Designing a minibinder against the 4'-phosphopantetheinyl transferase psf-1

Our target was the 4'-phosphopantetheinyl transferase psf-1 from Moraxella cuniculi.

The target sequence: MTACSLHNPTFALLHDKAVIIAHAYIAKPNTNKAQHKRQQSACVRALLSKTLCKFNITAKLQDTHLPYRLIGGRHGFVSFSHSGNQVALIISPTPCAIDIEIHPVSPAIANRYYHPNELMLINQAIAKQSLIAALWRIKECWIKLYHGRLHAGLGVDFSAMTLPDASTQLQLVRTSVAAGHWVYHQPRLQLNAIFADDNVAFA

The starting minibinder: MKGFNAKAATKKVLKTIRSLLKNDPAFRQKYDKGKKIEFGVLVKASEDSDELVQVNVVIVGNKIRIKMPDGTEIEVERRRLR

Predicted complex (target, then binder):
Amino acid sequence: MTACSLHNPTFALLHDKAVIIAHAYIAKPNTNKAQHKRQQSACVRALLSKTLCKFNITAKLQDTHLPYRLIGGRHGFVSFSHSGNQVALIISPTPCAIDIEIHPVSPAIANRYYHPNELMLINQAIAKQSLIAALWRIKECWIKLYHGRLHAGLGVDFSAMTLPDASTQLQLVRTSVAAGHWVYHQPRLQLNAIFADDNVAFA
Amino acid sequence: MKGFNAKAATKKVLKTIRSLLKNDPAFRQKYDKGKKIEFGVLVKASEDSDELVQVNVVIVGNKIRIKMPDGTEIEVERRRLR
């Protein structure tokens, strides 16, 4: 049985509640890998239903093709992510992406793919692994937003953006190298999101 | 906005900036050179809420401007954080 029970749902309300980021844990995670993957998918959709209900949003999920959308009422974009026992989503009137990655990213991967300016910051950082992981999740969000253009994703230079270490409570910063986007940081949840500014045109 | 604690939100914003000045050389350089800095801090909507709401922060000139989700704005002199 792939029953979904969510534990400790939380909600971040951004830009006058126009952008909502929701996160929860899977209360009873399945030990079978295939069943767990189905459970993750069901749980993030249950989290969406809970979010729509909590904030009185009338909409249906269109998840038949990317990007996922809200339709049939309030229009918008939806992105899902899950890793281990964590599920998260973002709802935005503009294109958006979210990424959870609980598994460590090797320094070798960073050295191979990250921009030289980012590698300079990593070399000087006290919490090197936390910064490597945050950059990885930011880059995964960027790739989700602009999928099919992988050469532009991993090499994008995010070093000019303020990149919070694990000890700060800084959560929302404007990108400087990719103008027209906001980056959300939640290092305690190993979670990042990107959403486009109101001024970025998408058809 | 009932239950929102603007005083606690202000303390969290200033604590966040102090932490960045201590721990983030790139932030410190921008701050000390008077560059415009813009970011958001998330705070609980009320004491026991499962909702986090955005407090907007703009650092420009000699001022730190904090815009609360209830619409109130607070200014603090940036030199007081050094």

All the structures and outcomes here were predicted rather than measured, and real binding may differ.

The first candidate was P25->I + L42->V + L52->E. Binder P25, in the second helix, had no stable partner. Binder L42, on the first strand, lay against target A12, L14, Q171 and Y184, while binder L52, on the second, touched target A12 and formed backbone hydrogen bonds with target F11 and L13. The variant was predicted to bind about as tightly as the starting design, which remained the incumbent, our best design so far. The new I25 reached target Q124, V42 traded the leucine's contacts for target T168, and E52 kept the old partners, probably because backbone pairing does not require leucine. Gains and losses may have cancelled.

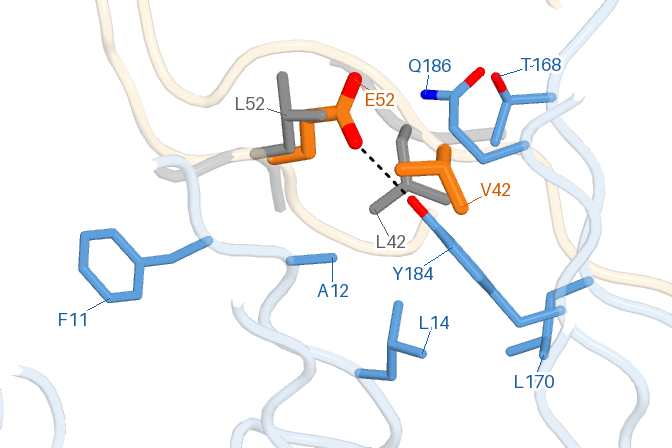
L52->E and L42->V near target F11, A12, L14, T168 and Y184, with old side chains gray, new ones orange and target residues blue. Here and below, any dashes link polar atoms that lie close in one sampled model; the description keeps to bonds found in a majority of the models.

Next came L52->I alone, at the same position beside target F11, A12 and L13. This substitution greatly weakened predicted binding, and no reliable binding arrangement emerged. Since glutamate had been tolerated here in combination, shape seemed a likelier cause than polarity. Isoleucine branches right next to the backbone and may have crowded the paired strands.

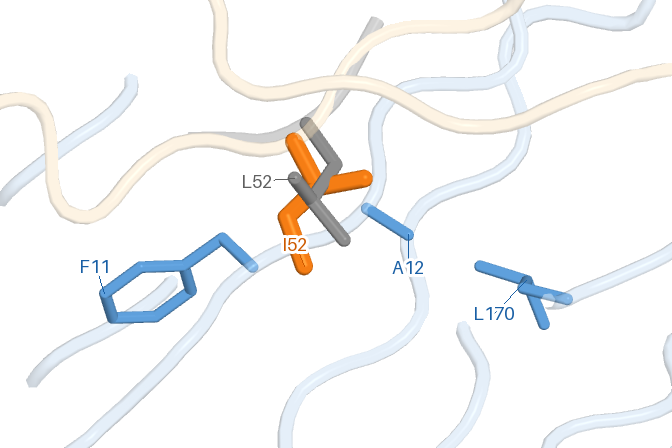
L52->I beside target F11, A12 and L170.

Then consider F27->Q + L52->K + Q54->I. Binder F27, in the second helix, only grazed target T162, and binder L52 paired with target F11 and L13. Further along the second strand, Q54 rested on target L14 and L172 and hydrogen-bonded to the backbone of target H15. With these substitutions, expected binding went down sharply. The binder could not be placed with confidence. Isoleucine cannot make a side-chain hydrogen bond, which might have mattered, but any of the three changes could have contributed.

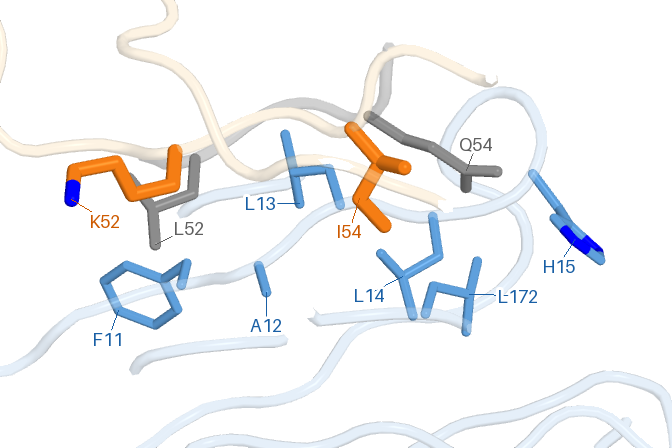
Q54->I and L52->K, overlaid on the incumbent's pose, with target F11, L13, L14, H15 and L172.

A26->N changed a residue in the binder's second helix that had no lasting contact with the target. The resulting complex was predicted to be tighter, and this candidate became the incumbent, so N26 was carried forward. The asparagine found no steady partner either, leaving the gain unexplained by its contacts.

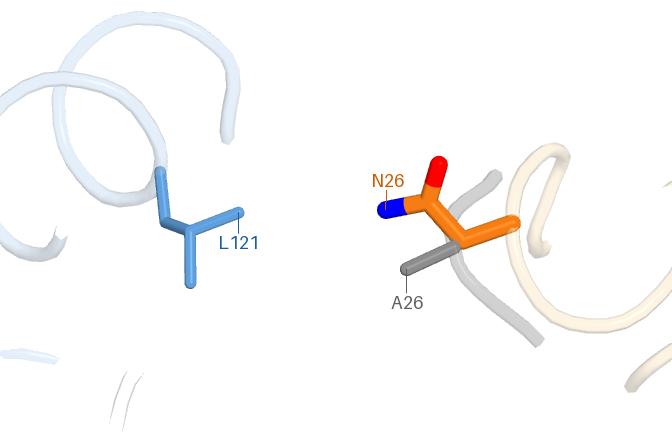
A26->N with target L121.

On that background came D24->E + P25->S + L81->F. Binder D24 and L81 sat in loops and P25 began the second helix, none in regular contact with the target. The combination severely weakened modelled binding and gave no trustworthy complex. Proline often suits the start of a helix, and serine may have loosened that junction, although isoleucine had been tolerated there in the first candidate.

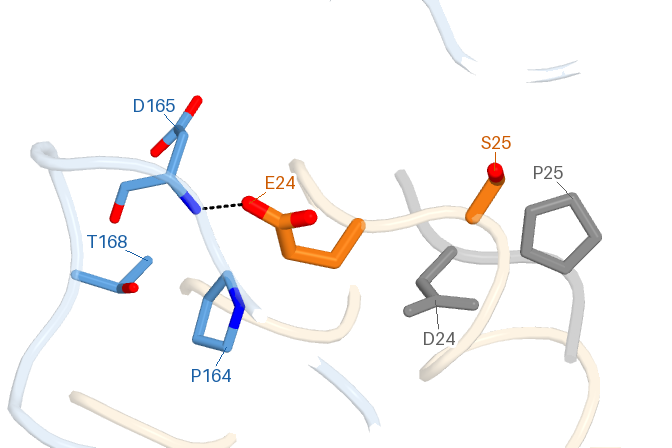
D24->E and P25->S near target P164, D165 and T168.

Another candidate was E38->T + G40->R + E47->D. On the binder's first strand, E38 leaned on target W182, and G40 paired its backbone with target Q171 and L172. Binder E47, in a loop, had no steady partner. When these changes were made, predicted binding fell steeply, and the binder's position became uncertain. A long arginine may not have fitted where glycine met the target strand, though its effect was not isolated.

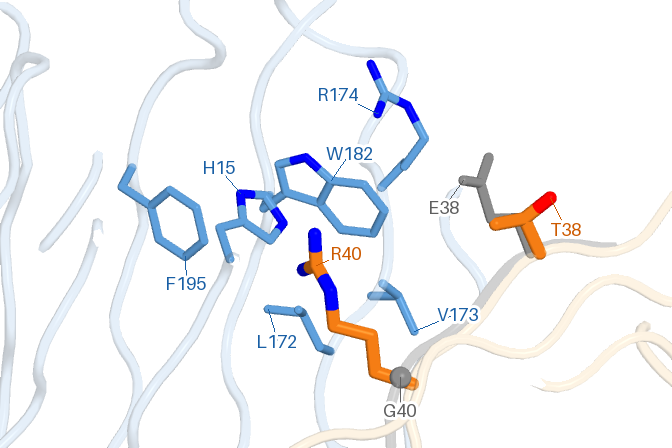
G40->R and E38->T, overlaid on the incumbent's pose, with target L172, V173, R174 and W182.

F39->M + L42->H + D50->E involved three of the binder's contact residues. In the incumbent, F39 touched target L170 and V173, and L42 sat against target L14, Q171 and Y184. The loop residue D50 lay against target F11, paired with its backbone, and formed a salt bridge with target K54. The variant was expected to bind far less tightly than the incumbent. It had no dependable pose to inspect. Each substitution altered the shape or reach of a contacting side chain, so the blame could not be assigned.

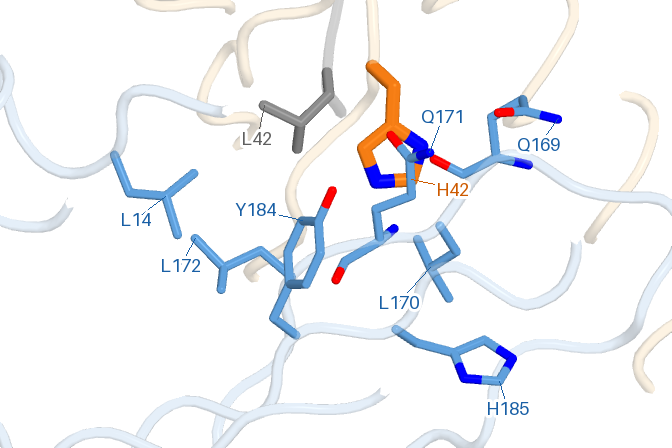
L42->H, overlaid on the incumbent's pose, among target L14, Q171, L172 and Y184.

V55->T swapped a methyl group for a hydroxyl on the binder's second strand, at a position with no consistent target contact. It weakened predicted binding. The threonine also stayed clear of the target, and binder L42 actually gained a contact with target A12, so the contacts did not explain the loss. Perhaps the polar group disturbed the binder's own packing.

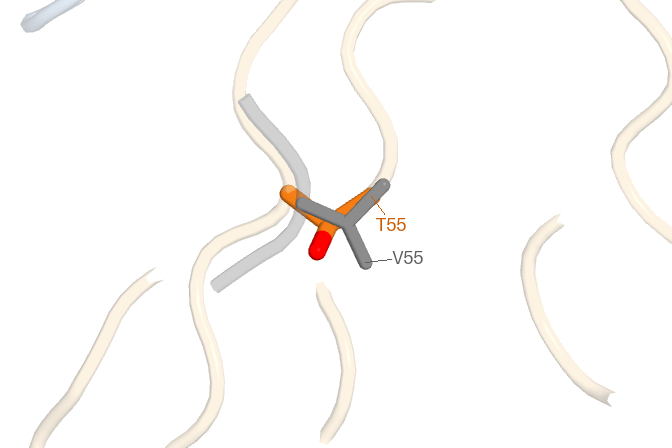
V55->T, with no target residue near enough to be drawn.

G40->Q added a side chain where the binder's backbone hydrogen-bonded to target Q171 and L172. With this one change, computed binding went far down, and no convincing complex formed. Neutral glutamine had now fared like the candidate carrying arginine, which suggested a problem of space. Glycine probably let the two strands approach closely enough to pair.

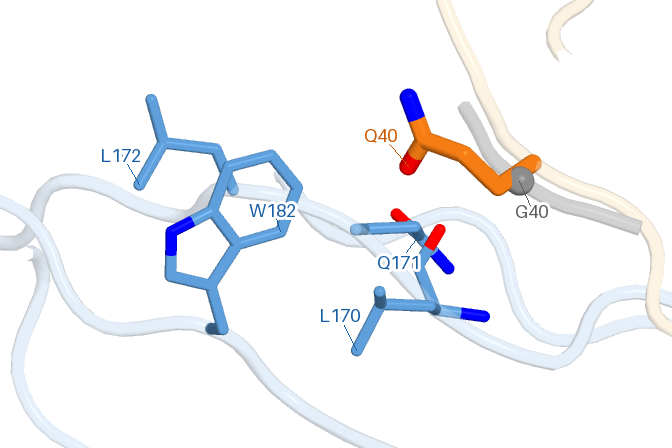
G40->Q beside target L170, Q171, L172 and W182.

Now take K12->V + D50->F + L52->F. Binder K12, in the first helix, touched target Q169. Binder D50 engaged target F11 and K54, and binder L52 paired with target F11 and L13. Together the substitutions greatly weakened expected binding, leaving the pose unresolved. Phenylalanine could not have kept the salt bridge, and two aromatic rings may have crowded the strand edge, but neither effect was tested separately here.

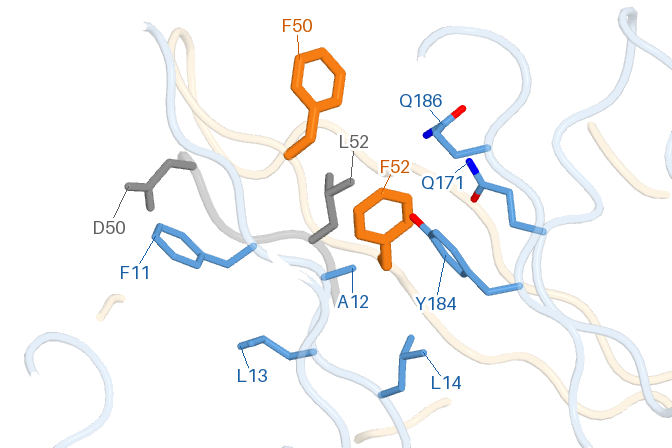
D50->F and L52->F, overlaid on the incumbent's pose, along target F11, A12, L13 and L14.

D50->R reversed the charge of the binder residue that lay on target F11 and bridged to target K54. This complex was predicted to be much weaker than the incumbent's. The binder shifted, and the arginine merely brushed target N8 and F11. Neighbouring binder E51 also lost its packing and salt bridge with target K54. A positive charge beside that lysine probably unsettled the whole patch.

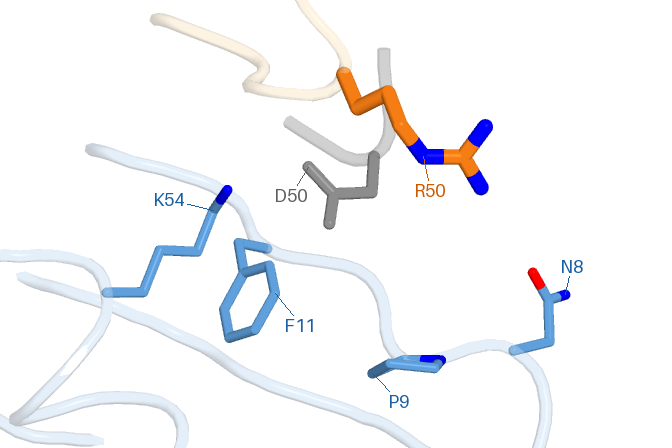
D50->R with target N8, P9, F11 and K54.

One position along was E51->M. Binder E51, on the second strand, nestled against target L13, K54 and F55 and made its own salt bridge to the lysine. With methionine there, modelled binding dropped a long way. The new side chain still touched target L13 and F55, but no longer K54. Elsewhere, binder L20 and F39 lost target L170, and binder E38 lost target W182. Hydrophobic contact apparently could not replace the charge pair that helped seat the binder.

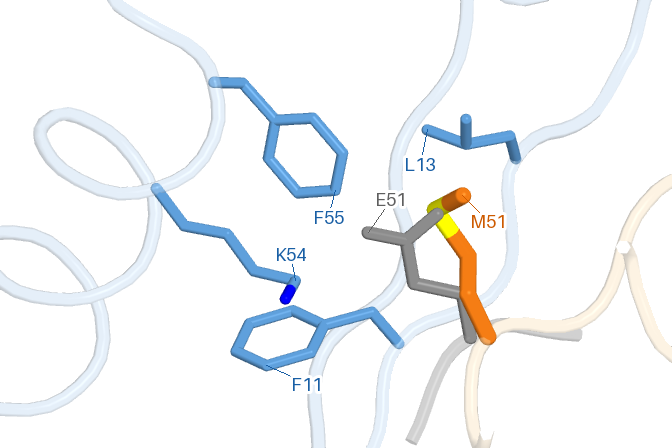
E51->M among target F11, L13, K54 and F55.

L42->P replaced the binder leucine that contacted target L14, Q171 and Y184 and also made a backbone hydrogen bond to that glutamine. The variant was computed to bind far less tightly than the incumbent, with no reliable placement on the target. Proline lacks a backbone amide hydrogen and fits poorly within strands, so it may have disrupted both hydrogen bonding and packing.

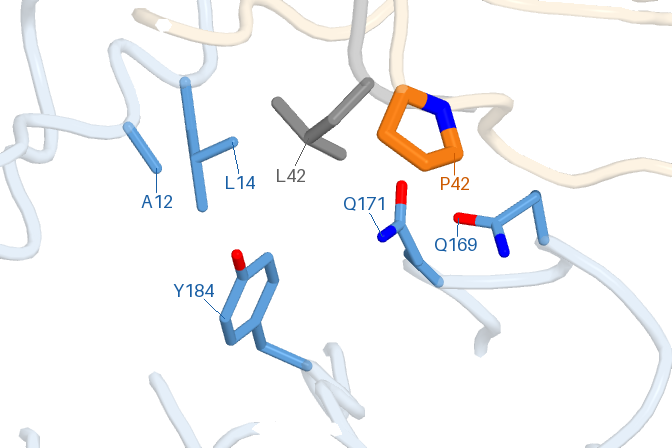
L42->P, overlaid on the incumbent's pose, near target A12, L14, Q171 and Y184.

L42->R put a long, flexible side chain at the same site, facing target L14, Q171 and Y184. It weakened predicted binding drastically, and the new contacts could not be established. Arginine keeps a normal backbone, so the likelier difficulty was fitting its length and charge into a largely hydrophobic patch.

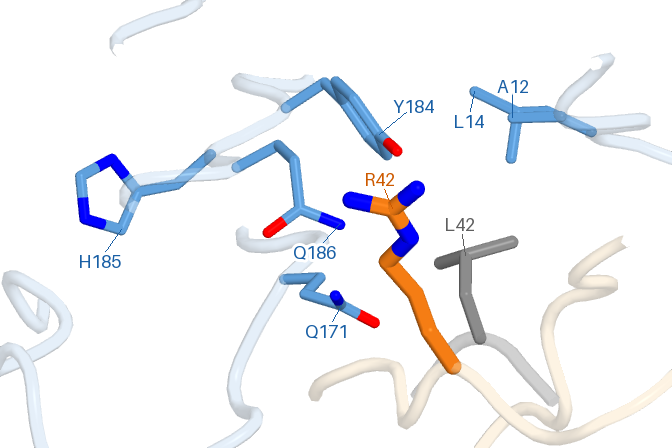
L42->R, overlaid on the incumbent's pose, near target L14, Q171, Y184 and Q186.

D24->E + R78->K + L81->F changed three binder loop residues, none of which had a steady target contact. With these substitutions, predicted binding went up greatly, and the candidate became the incumbent, carrying all three forward along with N26. The new E24 lay against target T162 and P164, while binder K78 and F81 made no stable contact. In the binder's first helix, T16 gained packing against target Q169 and a hydrogen bond to its backbone, and S19 gained a hydrogen bond to target T168. Meanwhile binder L52 lost its contact with target A12, and binder Q54 lost a backbone pairing with target L13.

The longer glutamate may have helped settle that helix on the target, but no substitution was isolated. Remember that D24->E + L81->F had fared very poorly alongside P25->S. The contrast suggested that S25 was harmful, that K78 was helpful, or both.

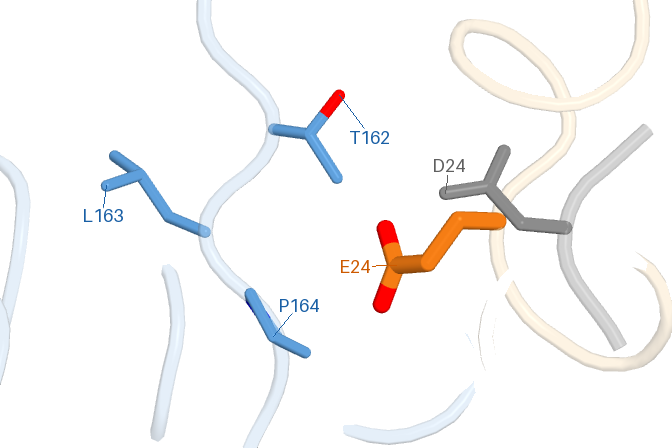
D24->E beside target T162, L163 and P164.

From there, L42->A shortened the binder side chain resting on target L14, Q171 and Y184. The complex was predicted to be far weaker than the new incumbent's. The pose shifted, and the alanine touched target T168 instead. Binder L20, G40 and L52 gained contacts with target T162, L170 and A12, respectively, but binder K12 and T16 both let go of target Q169. Alanine was probably too small to fill the leucine's place. Valine had made the same switch to target T168 without an overall penalty, but it was larger and came with other substitutions in an earlier design.

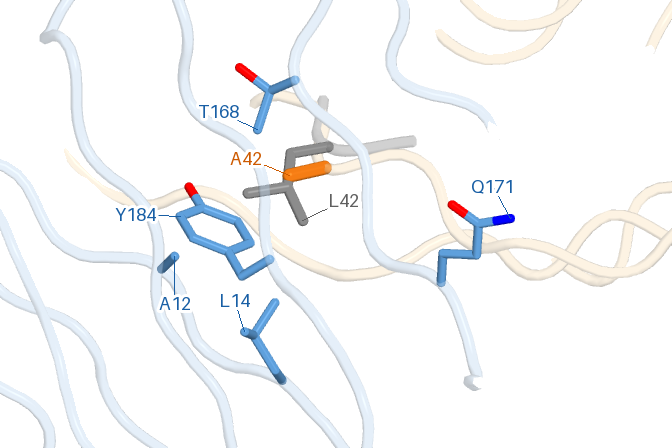
L42->A with target A12, L14, T168, Q171 and Y184.

N23->I altered the end of the binder's first helix, where the asparagine touched target I126. The substitution strongly weakened expected binding and yielded no credible pose. Although two isoleucines might seem natural partners, asparagine often supports the backbone turn at a helix end, and a branched hydrophobic residue may have distorted it.

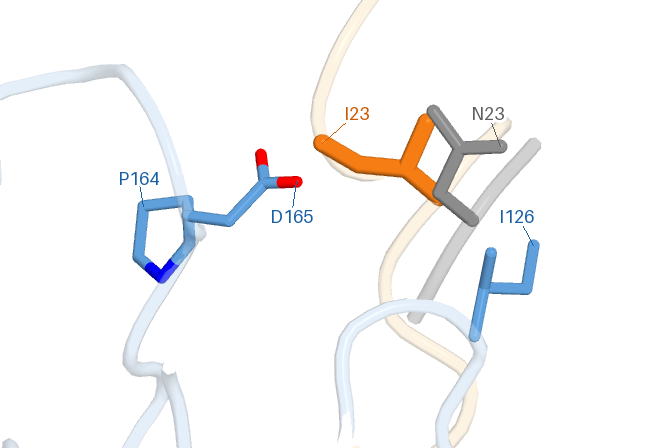
N23->I near target I126, P164 and D165.

Q54->I was also tried alone, replacing the binder glutamine that lay across target L14 and L172 and hydrogen-bonded to the backbone of target H15. With this change, predicted binding went down heavily, and the binder had no well-defined position. Glutamine probably suited the site because it offered both a stem for packing and a polar tip for hydrogen bonding, whereas isoleucine offered only packing.

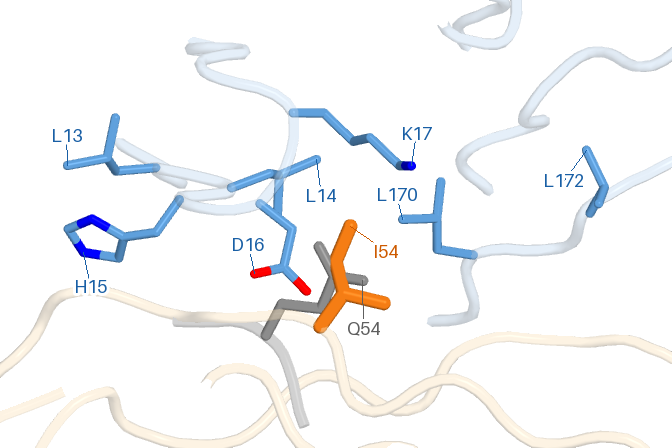
Q54->I among target L13, L14, H15 and L172.

The best design overall therefore carried D24->E + A26->N + R78->K + L81->F. It was predicted to bind far better than the starting design, with a confidently modelled interface.

Its sequence: MKGFNAKAATKKVLKTIRSLLKNEPNFRQKYDKGKKIEFGVLVKASEDSDELVQVNVVIVGNKIRIKMPDGTEIEVEKRRFR

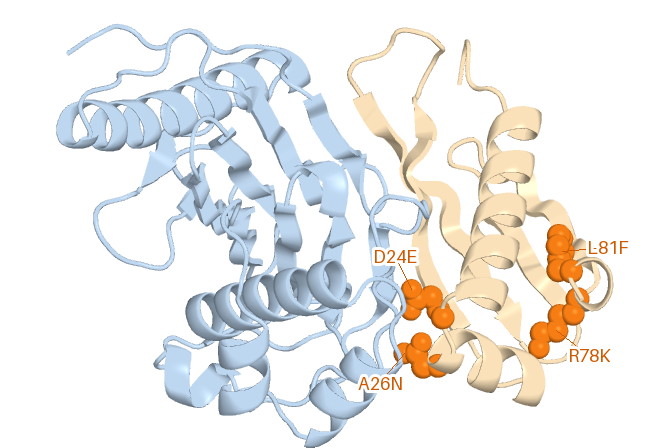
The whole final complex, with the target pale blue, the binder pale orange and side chains that differ from the start as orange spheres.

So what did this target want from a binder? The predictions favored backbone pairing along two target strands, with binder G40 against target Q171 and L172, and binder D50 and L52 along target F11 to L13. Around that framework they favored glycine at binder position 40, leucine at 42 to meet target L14 and Y184, acidic residues at binder 50 and 51 facing target K54, and glutamine at binder 54 to reach the backbone of target H15. Binder position 52 accepted leucine or, in one combination, glutamate.

The predictions argued against bulk at binder position 40, against proline, arginine or alanine at 42, against reversing the charge at 50 or removing it at 51, against threonine at 55, and against isoleucine at 23, 52 or 54. The predicted gains came from changing positions that had no steady target contact beforehand. The favored design kept the residues of its paired strands and added contacts nearby, with binder T16, S19 and E24 meeting the target loop from T162 to Q169.